Client: The target is an SH3 domain-containing protein from an unclassified Streptomyces, possibly just one domain of it: MSLRIREHPTTRSRVLGSLPPCTVIAVDRSQAGQRVGNTRTWYGLEGQRGWVSGAYTHTLRPVLTG

The starting binder is an antibody Fv: VH: EVQLVQSGGDLVQPGGSLRLSCAVSGFSISTSFMTWVRQAPGRGLEWVSLIWADGSTNYADSVKGRFTISRDNSKNTLYLQMNSLRVEDTAVYYCARLLLLFTGNGAMLYWGQGTLVTVSS VL: DIQMTQSPSALSASVGDRVTITCQASQDISTNVNWYQQKPGKAPKLLIYDASNLQTGVPSRFSGGGSGTDFTFTISSLQPEDIATYYCHQGNPYPMTFGQGTKVELK

A model of the two together, with the target as the first chain:
């Protein structure tokens, strides 16, 4: 299942690209955005524009919300 | 161009206080994961503190209750307030930006130049 | 806390030699290991993340491997500019921990 990269932290924004399944994804920023599933957290990709929803990431900890 | 420029290192007496600064350019600290790591003279690296993008914080047990990590988003600057300093807090202190991997791993990609804190009578 | 035991603490090698450093975690950490190079008077530099991934701009003579508790870091052909101390790092942020370092010197 490919993971979509969004211009803004919302599923209503432009899709900038996608990441293949099983890609090791590096992120360097986060911010709140549109709720997807159980989370409003979105992560910014290292070295490029774009955001991915935390709802589709099994490897990041929910510690960013405290 | 990413830069982390540190300041505020000094010689202080035990029980004293000091605030370290880490001025950042090339990215916004308000959405970043920022950390402090220290290295005592001739010793290895020791994690000190972490501030998450949402403002929540974590501390090593050795500094908990004495050190406070904070940031001023309008100045794009990270701080470490160090109180009740001890001789064993003597170290070079580095600020760094944490990179998170979806594997659950964190790595420090961008580092400041380091600043020396000496705690001595 | 997860302890990282790094071996050896120091080594001497000649230009062109293969150098191998090992790091053992006190519990299974999957691939959550990173490797840093630190030259005297400088901040550490990230070389390898997530056990085996080479950071952008790092020469291909550097490599890493392993999973679980046993990890390796290799310089395939030592160059003079590789003289430094190398650290493994367990990157789970509660709390992050480092190996004690390996000082690599020219023979």
């Amino acid at each position: 299942m490919s993971l979509r990269i969004r211009e803004h932290p919302t599923t209503r924004s432009r899709v900038l690209g996608s990441l293949p399944p099983c890609t090791v994804i590096a992120v360097d920023r986060s911010q709140a955005g549109q709720r997807v599933g159980n989370t409003r957290t979105w992560y910014g990709l290292e070295g490029q524009r774009g955001w991915v929803s935390g709802a589709y990431t099994h490897t990041l900890r929910p510690v960013l919300t405290g | 161009e990413v830069q982390l420029v540190q300041s505020g290192g000094d010689l202080v007496q035990p029980g004293g206080s000091l605030r370290l600064s880490c001025a950042v350019s090339g990215f916004s600290i308000s959405t970043s994961f920022m950390t402090w790591v220290r290295q005592a003279p001739g010793r290895g690296l020791e994690w000190v503190s972490l501030i998450w993008a949402d403002g929540s914080t974590n501390y090593a047990d050795s500094v908990k209750g004495r050190f406070t990590i904070s940031r001023d988003n309008s100045k794009n600057t990270l701080y470490l307030q160090m109180n009740s300093l001890r001789v064993e807090d003597t170290a070079v202190y580095y600020c760094a930006r944490l990179l998170l991997l979806f594997t659950g791993n964190g790595a420090m990609l961008y580092w400041g130049q380091g600043t020396l804190v000496t705690v001595s009578s | 806390d997860i302890q990282m035991t790094q071996s050896p603490s120091a080594l001497s090698a000649s230009v062109g030699d293969r150098v191998t450093i090992t790091c053992q975690a006190s519990q299974d950490i999957s691939t959550n290991v990173n490797w840093y190079q630190q030259k005297p008077g400088k901040a550490p530099k990230l070389l390898i993340y997530d056990a085996s991934n080479l950071q952008t701009g790092v020469p291909s003579r550097f490599s890493g491997g392993g999973s679980g508790t046993d990890f390796t870091f290799t310089i395939s052909s030592l160059q003079p500019e590789d003289i430094a101390t190398y650290y493994c790092h367990q990157g789970n942020p509660y709390p992050m921990t480092f190996g004690q370092g390996t000082k690599v010197e020219l023979k």

Where do they meet?

Consultant: The structures and binding effects are all predictions rather than measurements, and may be mistaken. Binder residues carry HC or LC for heavy or light chain, and unmarked residues are the target's. Numbering is sequential along each chain.

HC Leu100 and HC Phe102 in CDR-H3 form backbone hydrogen bonds with target Val27 and Ile25, and the phenyl ring lies against Ile25, Val27, Val52, Thr57 and Leu60. HC Arg97 makes a salt bridge with Asp28, HC Phe33 covers Val27 through Ser30 and Tyr43, and LC Tyr94 meets Val63.

Client: What does HC S32H do?

Consultant: Computed binding goes up. The serine in CDR-H1 only grazes target Asp28, whereas histidine rests against Asp28 and Arg29. HC Phe33 gains a backbone hydrogen bond with Asp28, although HC Arg97 and HC Leu99 give up contacts there. The ring probably covers surface that serine cannot reach. This variant becomes the parent sequence.

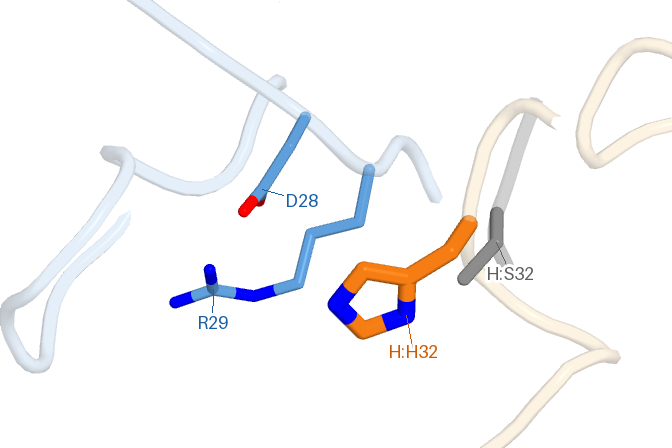
HC S32H beside target Asp28 and Arg29, with the old side chain gray, the new one orange and target residues blue. Throughout, dashed lines are the polar contacts of just the one model drawn; the text follows the consensus of the predictions, so the two can differ.

Client: And HC T31I, next door?

Consultant: Computed binding is essentially unchanged. Isoleucine keeps the backbone hydrogen bond with target Ser30 and adds contact with Arg29, to no evident benefit. The parent sequence keeps threonine.

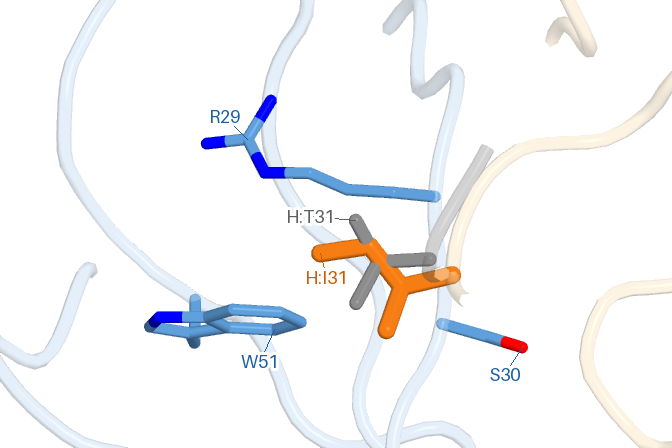
HC T31I with target Arg29, Ser30 and Trp51.

Client: How about HC F102L with HC T103Q?

Consultant: The calculation favors the pair. Leucine retains the backbone bond to target Ile25 and contacts with Ile25, Val27 and Thr57, trading Val52 and Leu60 for Tyr43. The threonine brushes Thr59, while glutamine lightly touches Val24, Ile25, Leu60 and Arg61. The binder repositions, and HC Phe33 and HC Trp52 lose some contacts. Leucine may fit this largely hydrophobic patch better, but neither substitution can be credited alone. Both are carried forward.

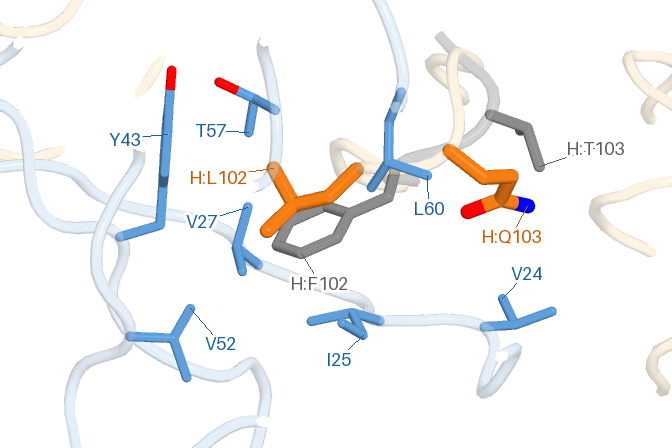
HC F102L and HC T103Q with target Val24, Ile25, Val27, Tyr43 and Thr57.

Client: What about HC L102I with LC Y94N?

Consultant: Computed binding goes down. Isoleucine keeps target Ile25 and Thr57 and picks up Leu60, but loses Val27 and Tyr43. In CDR-L3, asparagine meets Gly66 where tyrosine skims Thr65. Branching nearer the backbone may suit the hydrophobic patch less well, though either substitution could be responsible. Neither is kept.

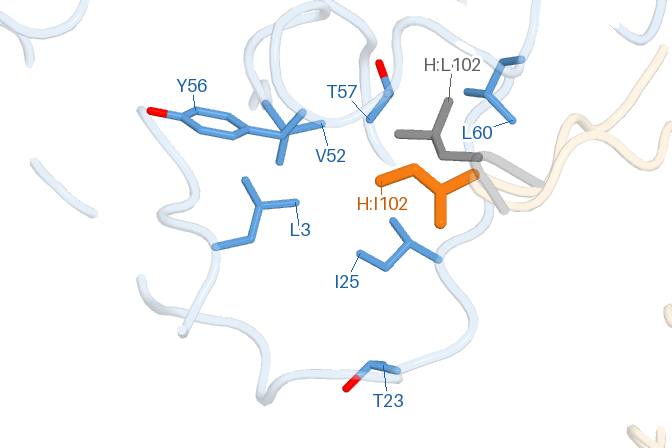
HC L102I with target Ile25, Val52, Thr57 and Leu60.

Client: And HC L102K?

Consultant: It is strongly disfavored by the calculation. Lysine loses leucine's backbone bond and packing, leaving only glancing contact with target Ile25 and Leu60, and the binder moves. A charged amine is probably costly to bury among these side chains. Leucine stays.

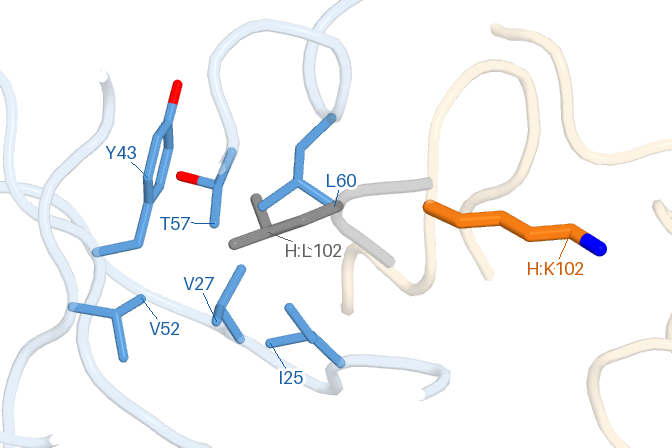
HC L102K with target Ile25, Val27, Tyr43 and Leu60.

Client: What happens with HC A53N and HC N105G?

Consultant: The calculation disfavors this variant. Alanine in CDR-H2 hardly reaches target Ser30, while asparagine presses against it and hydrogen bonds to its side chain and backbone. HC position 105 has no lasting contact either way. LC Tyr94 gains Leu64, but HC Phe33 loses Tyr43 and HC Leu101 loses Val24. The new hydrogen bonds may not repay the lost packing, or glycine may loosen CDR-H3. The parent sequence stands.

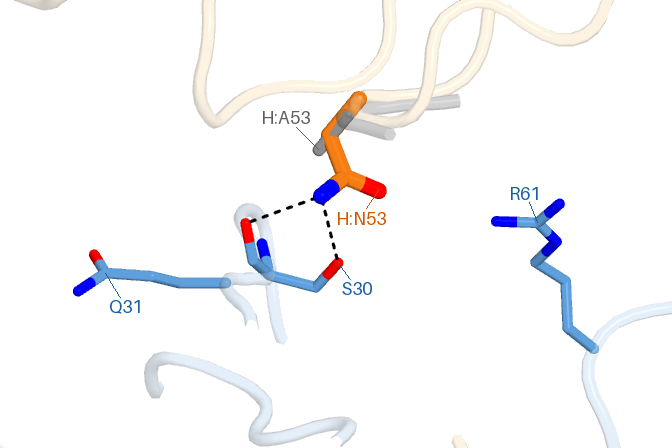
HC A53N with target Ser30, Gln31 and Arg61.

Client: How does HC H32K with HC W52F fare?

Consultant: Computed binding drops sharply. In the parent sequence, the histidine lies against target Asp28 and Arg29, and the CDR-H2 tryptophan against Leu64. The variant cannot be placed reliably on the target, so there are no new contacts to interpret and no way to divide the blame. Both substitutions are dropped.

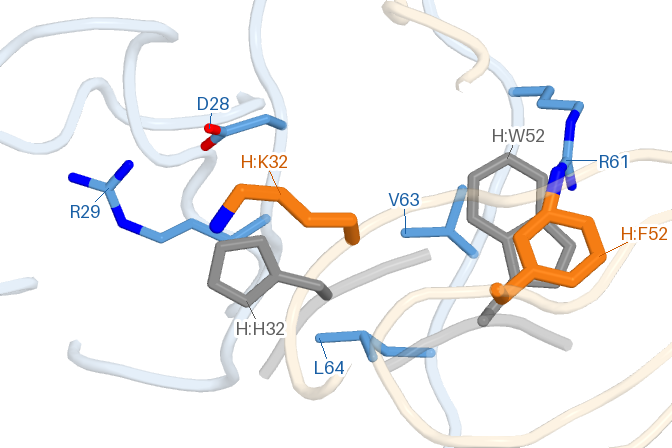
HC H32K and HC W52F with target Asp28, Arg29 and Leu64.

Client: And HC L50F?

Consultant: That lowers computed binding. Neither side chain at this CDR-H2 position steadily touches the target, and HC Leu100 gains target Leu60, so the contacts do not explain the decline. Leucine is retained.

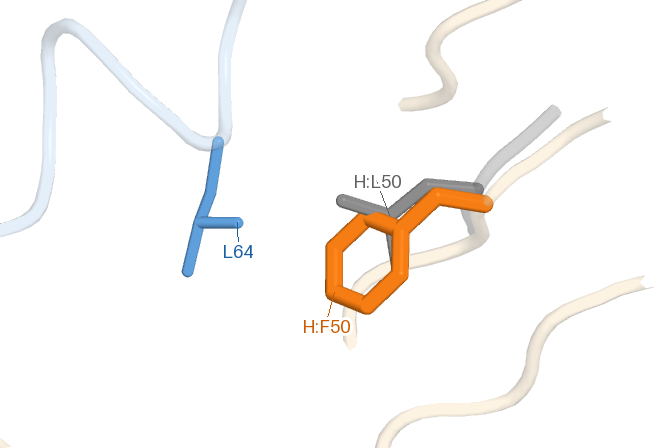
HC L50F with target Leu64.

Client: What does LC N92G do?

Consultant: It is favored by the calculation. Asparagine in CDR-L3 sits against target Val63, whereas glycine only brushes Val63 and Leu64, and nearby LC Tyr94 gains contact with Leu64. Removing the side chain may let the loop settle better against this end of the target. Glycine joins the parent sequence.

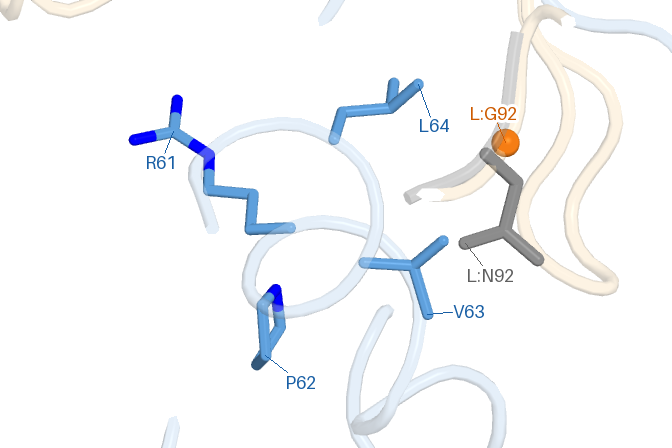
LC N92G with target Arg61, Pro62, Val63 and Leu64.

Client: What about LC G91P with LC P93Q, on either side?

Consultant: Computed binding falls steeply. The new proline loses glycine's faint contact with target Leu64, and glutamine replaces the old proline's packing against Val63 with a light touch on Leu64. LC Tyr94 gains Pro62, but HC Trp52 and HC Leu100 both lose Leu64, and the latter also loses Tyr43. Proline restricts the backbone, so moving it plausibly reshapes the loop. Neither change is kept.

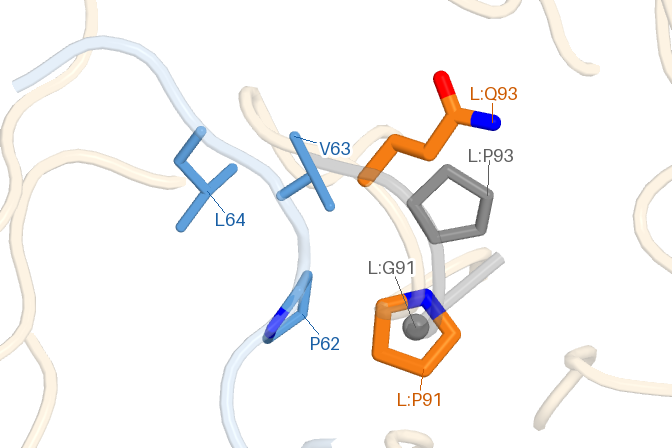
LC G91P and LC P93Q with target Pro62, Val63 and Leu64.

Client: And HC L102V?

Consultant: The calculation disfavors it heavily. Valine preserves the backbone bond and contacts with target Ile25 and Thr57, but loses Val27 and Tyr43. This single substitution suggests that being hydrophobic is not enough here, and that leucine's reach and shape matter. Leucine remains.

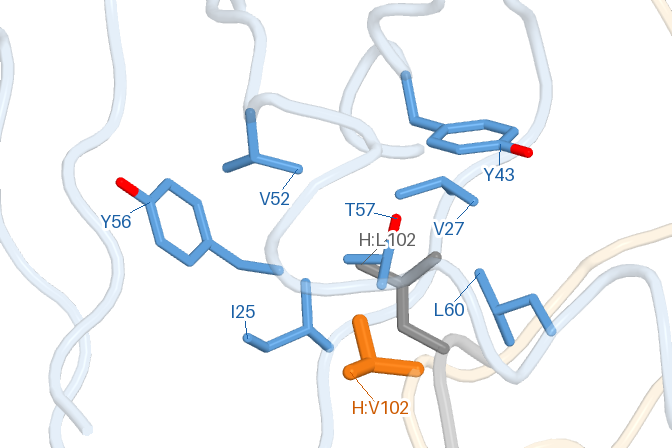
HC L102V with target Ile25, Val27, Tyr43 and Thr57.

Client: How about HC W52R?

Consultant: Computed binding goes down. Tryptophan lies against target Leu64 and Thr65. Arginine keeps Thr65 and hydrogen bonds to the backbone of Pro62 and Val63, while HC Gln103 gains a bond to the Thr23 backbone. However, HC Phe33 and HC Leu100 lose Tyr43, and LC Tyr94 loses Leu64. The added polar contacts apparently cannot replace that packing, so tryptophan stays.

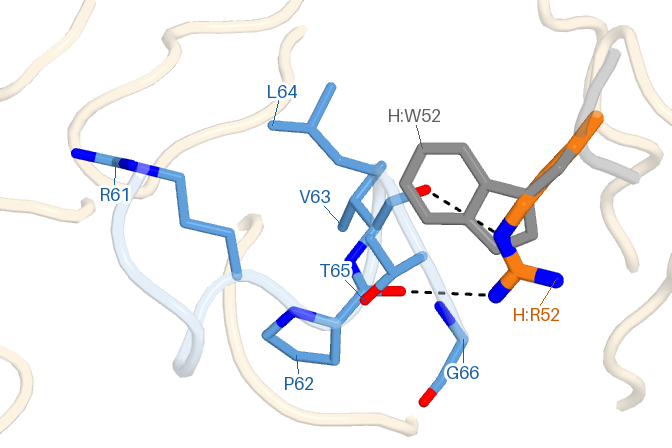
HC W52R with target Pro62, Val63, Leu64 and Thr65.

Client: What happens with LC G92D?

Consultant: This variant is disfavored by the calculation. Aspartate loses glycine's slight contacts with target Val63 and Leu64, and LC Tyr94 no longer meets Leu64. As with the original asparagine, a side chain here may hinder the loop's approach. The parent sequence keeps glycine.

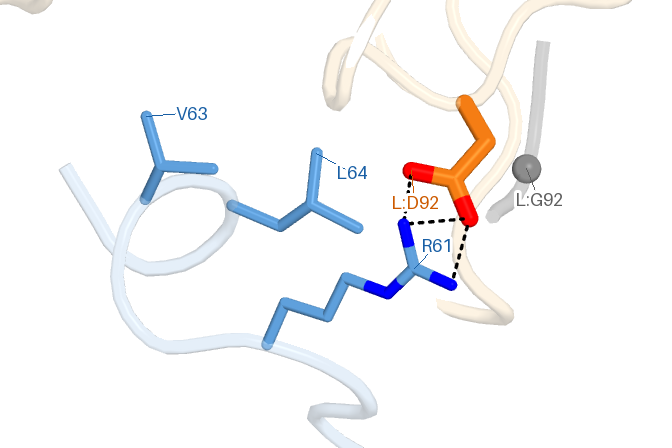
LC G92D with target Arg61, Val63 and Leu64.

Client: And HC N58Y with LC D50Y?

Consultant: Computed binding rises. In CDR-H2, asparagine has no stable contact, whereas tyrosine hydrogen bonds to target Arg61 and rests on Pro62 and Leu64. In CDR-L2, tyrosine lies against Val24, which aspartate only skims. As the binder resettles, HC Trp52 moves from Leu64 to Leu60 and Pro62, HC Gln103 bonds to the Thr23 backbone, and HC Leu100 loses packing against Val27 and Tyr43. Both rings plausibly help by covering nonpolar surface, but their shares are unknown. Both enter the parent sequence.

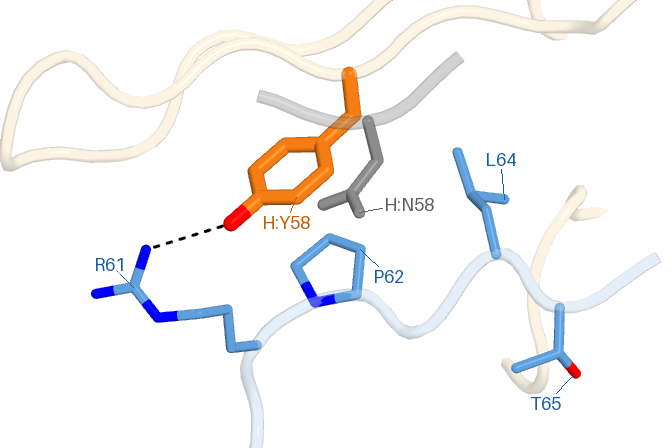
HC N58Y with target Arg61, Pro62, Leu64 and Thr65.

Client: What does LC Y94N do on its own?

Consultant: It lowers computed binding. Tyrosine spans target Pro62 and Leu64, while asparagine keeps Leu64 and bonds to its backbone but loses Pro62. HC Trp52 trades Leu60 and Pro62 for Leu64, and HC Phe33 loses Ser30, although HC Tyr58 and HC Leu100 gain contacts. The ring probably helps hold the arrangement around Pro62, and it is retained.

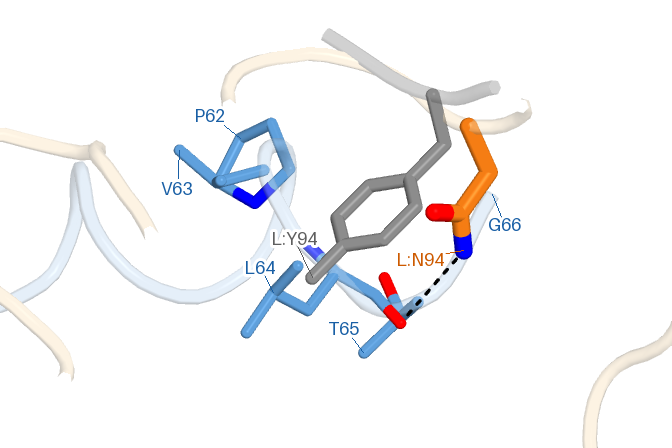
LC Y94N with target Pro62, Val63, Leu64 and Thr65.

Client: Which design comes out best overall?

Consultant: The one carrying HC S32H, HC N58Y, HC F102L, HC T103Q, LC D50Y and LC N92G: VH: EVQLVQSGGDLVQPGGSLRLSCAVSGFSISTHFMTWVRQAPGRGLEWVSLIWADGSTYYADSVKGRFTISRDNSKNTLYLQMNSLRVEDTAVYYCARLLLLLQGNGAMLYWGQGTLVTVSS VL: DIQMTQSPSALSASVGDRVTITCQASQDISTNVNWYQQKPGKAPKLLIYYASNLQTGVPSRFSGGGSGTDFTFTISSLQPEDIATYYCHQGGPYPMTFGQGTKVELK

Its computed binding is far better than the starting design's, with moderate confidence in the predicted interface.

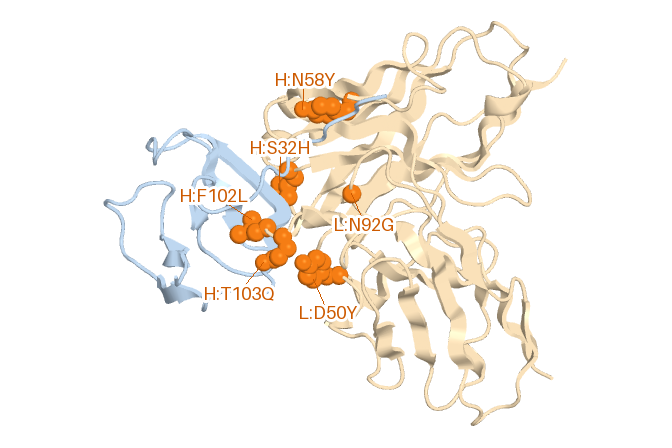
The whole final complex, with the target pale blue, the binder pale orange and side chains that differ from the start as orange spheres.

Client: So what does this target want from a binder?

Consultant: The predictions favor a CDR-H3 that pairs its backbone with target Ile25 and Val27, with leucine at HC position 102 reaching Val27 and Tyr43. Around Asp28 and Arg29 they favor HC His32, alongside the unchanged HC Phe33 and the HC Arg97 salt bridge.

Along Leu60 through Leu64, they favor aromatic side chains, namely HC Trp52, HC Tyr58 and LC Tyr94, with glycine at LC position 92. HC Gln103 and LC Tyr50 cover Val24, though their support, like that for HC Tyr58, comes only from paired substitutions.

The predictions argue against lysine or beta-branched residues at HC position 102, phenylalanine at HC position 50, and moving the CDR-L3 proline. They also caution against giving up aromatic packing for extra hydrogen bonds at HC position 52 or LC position 94.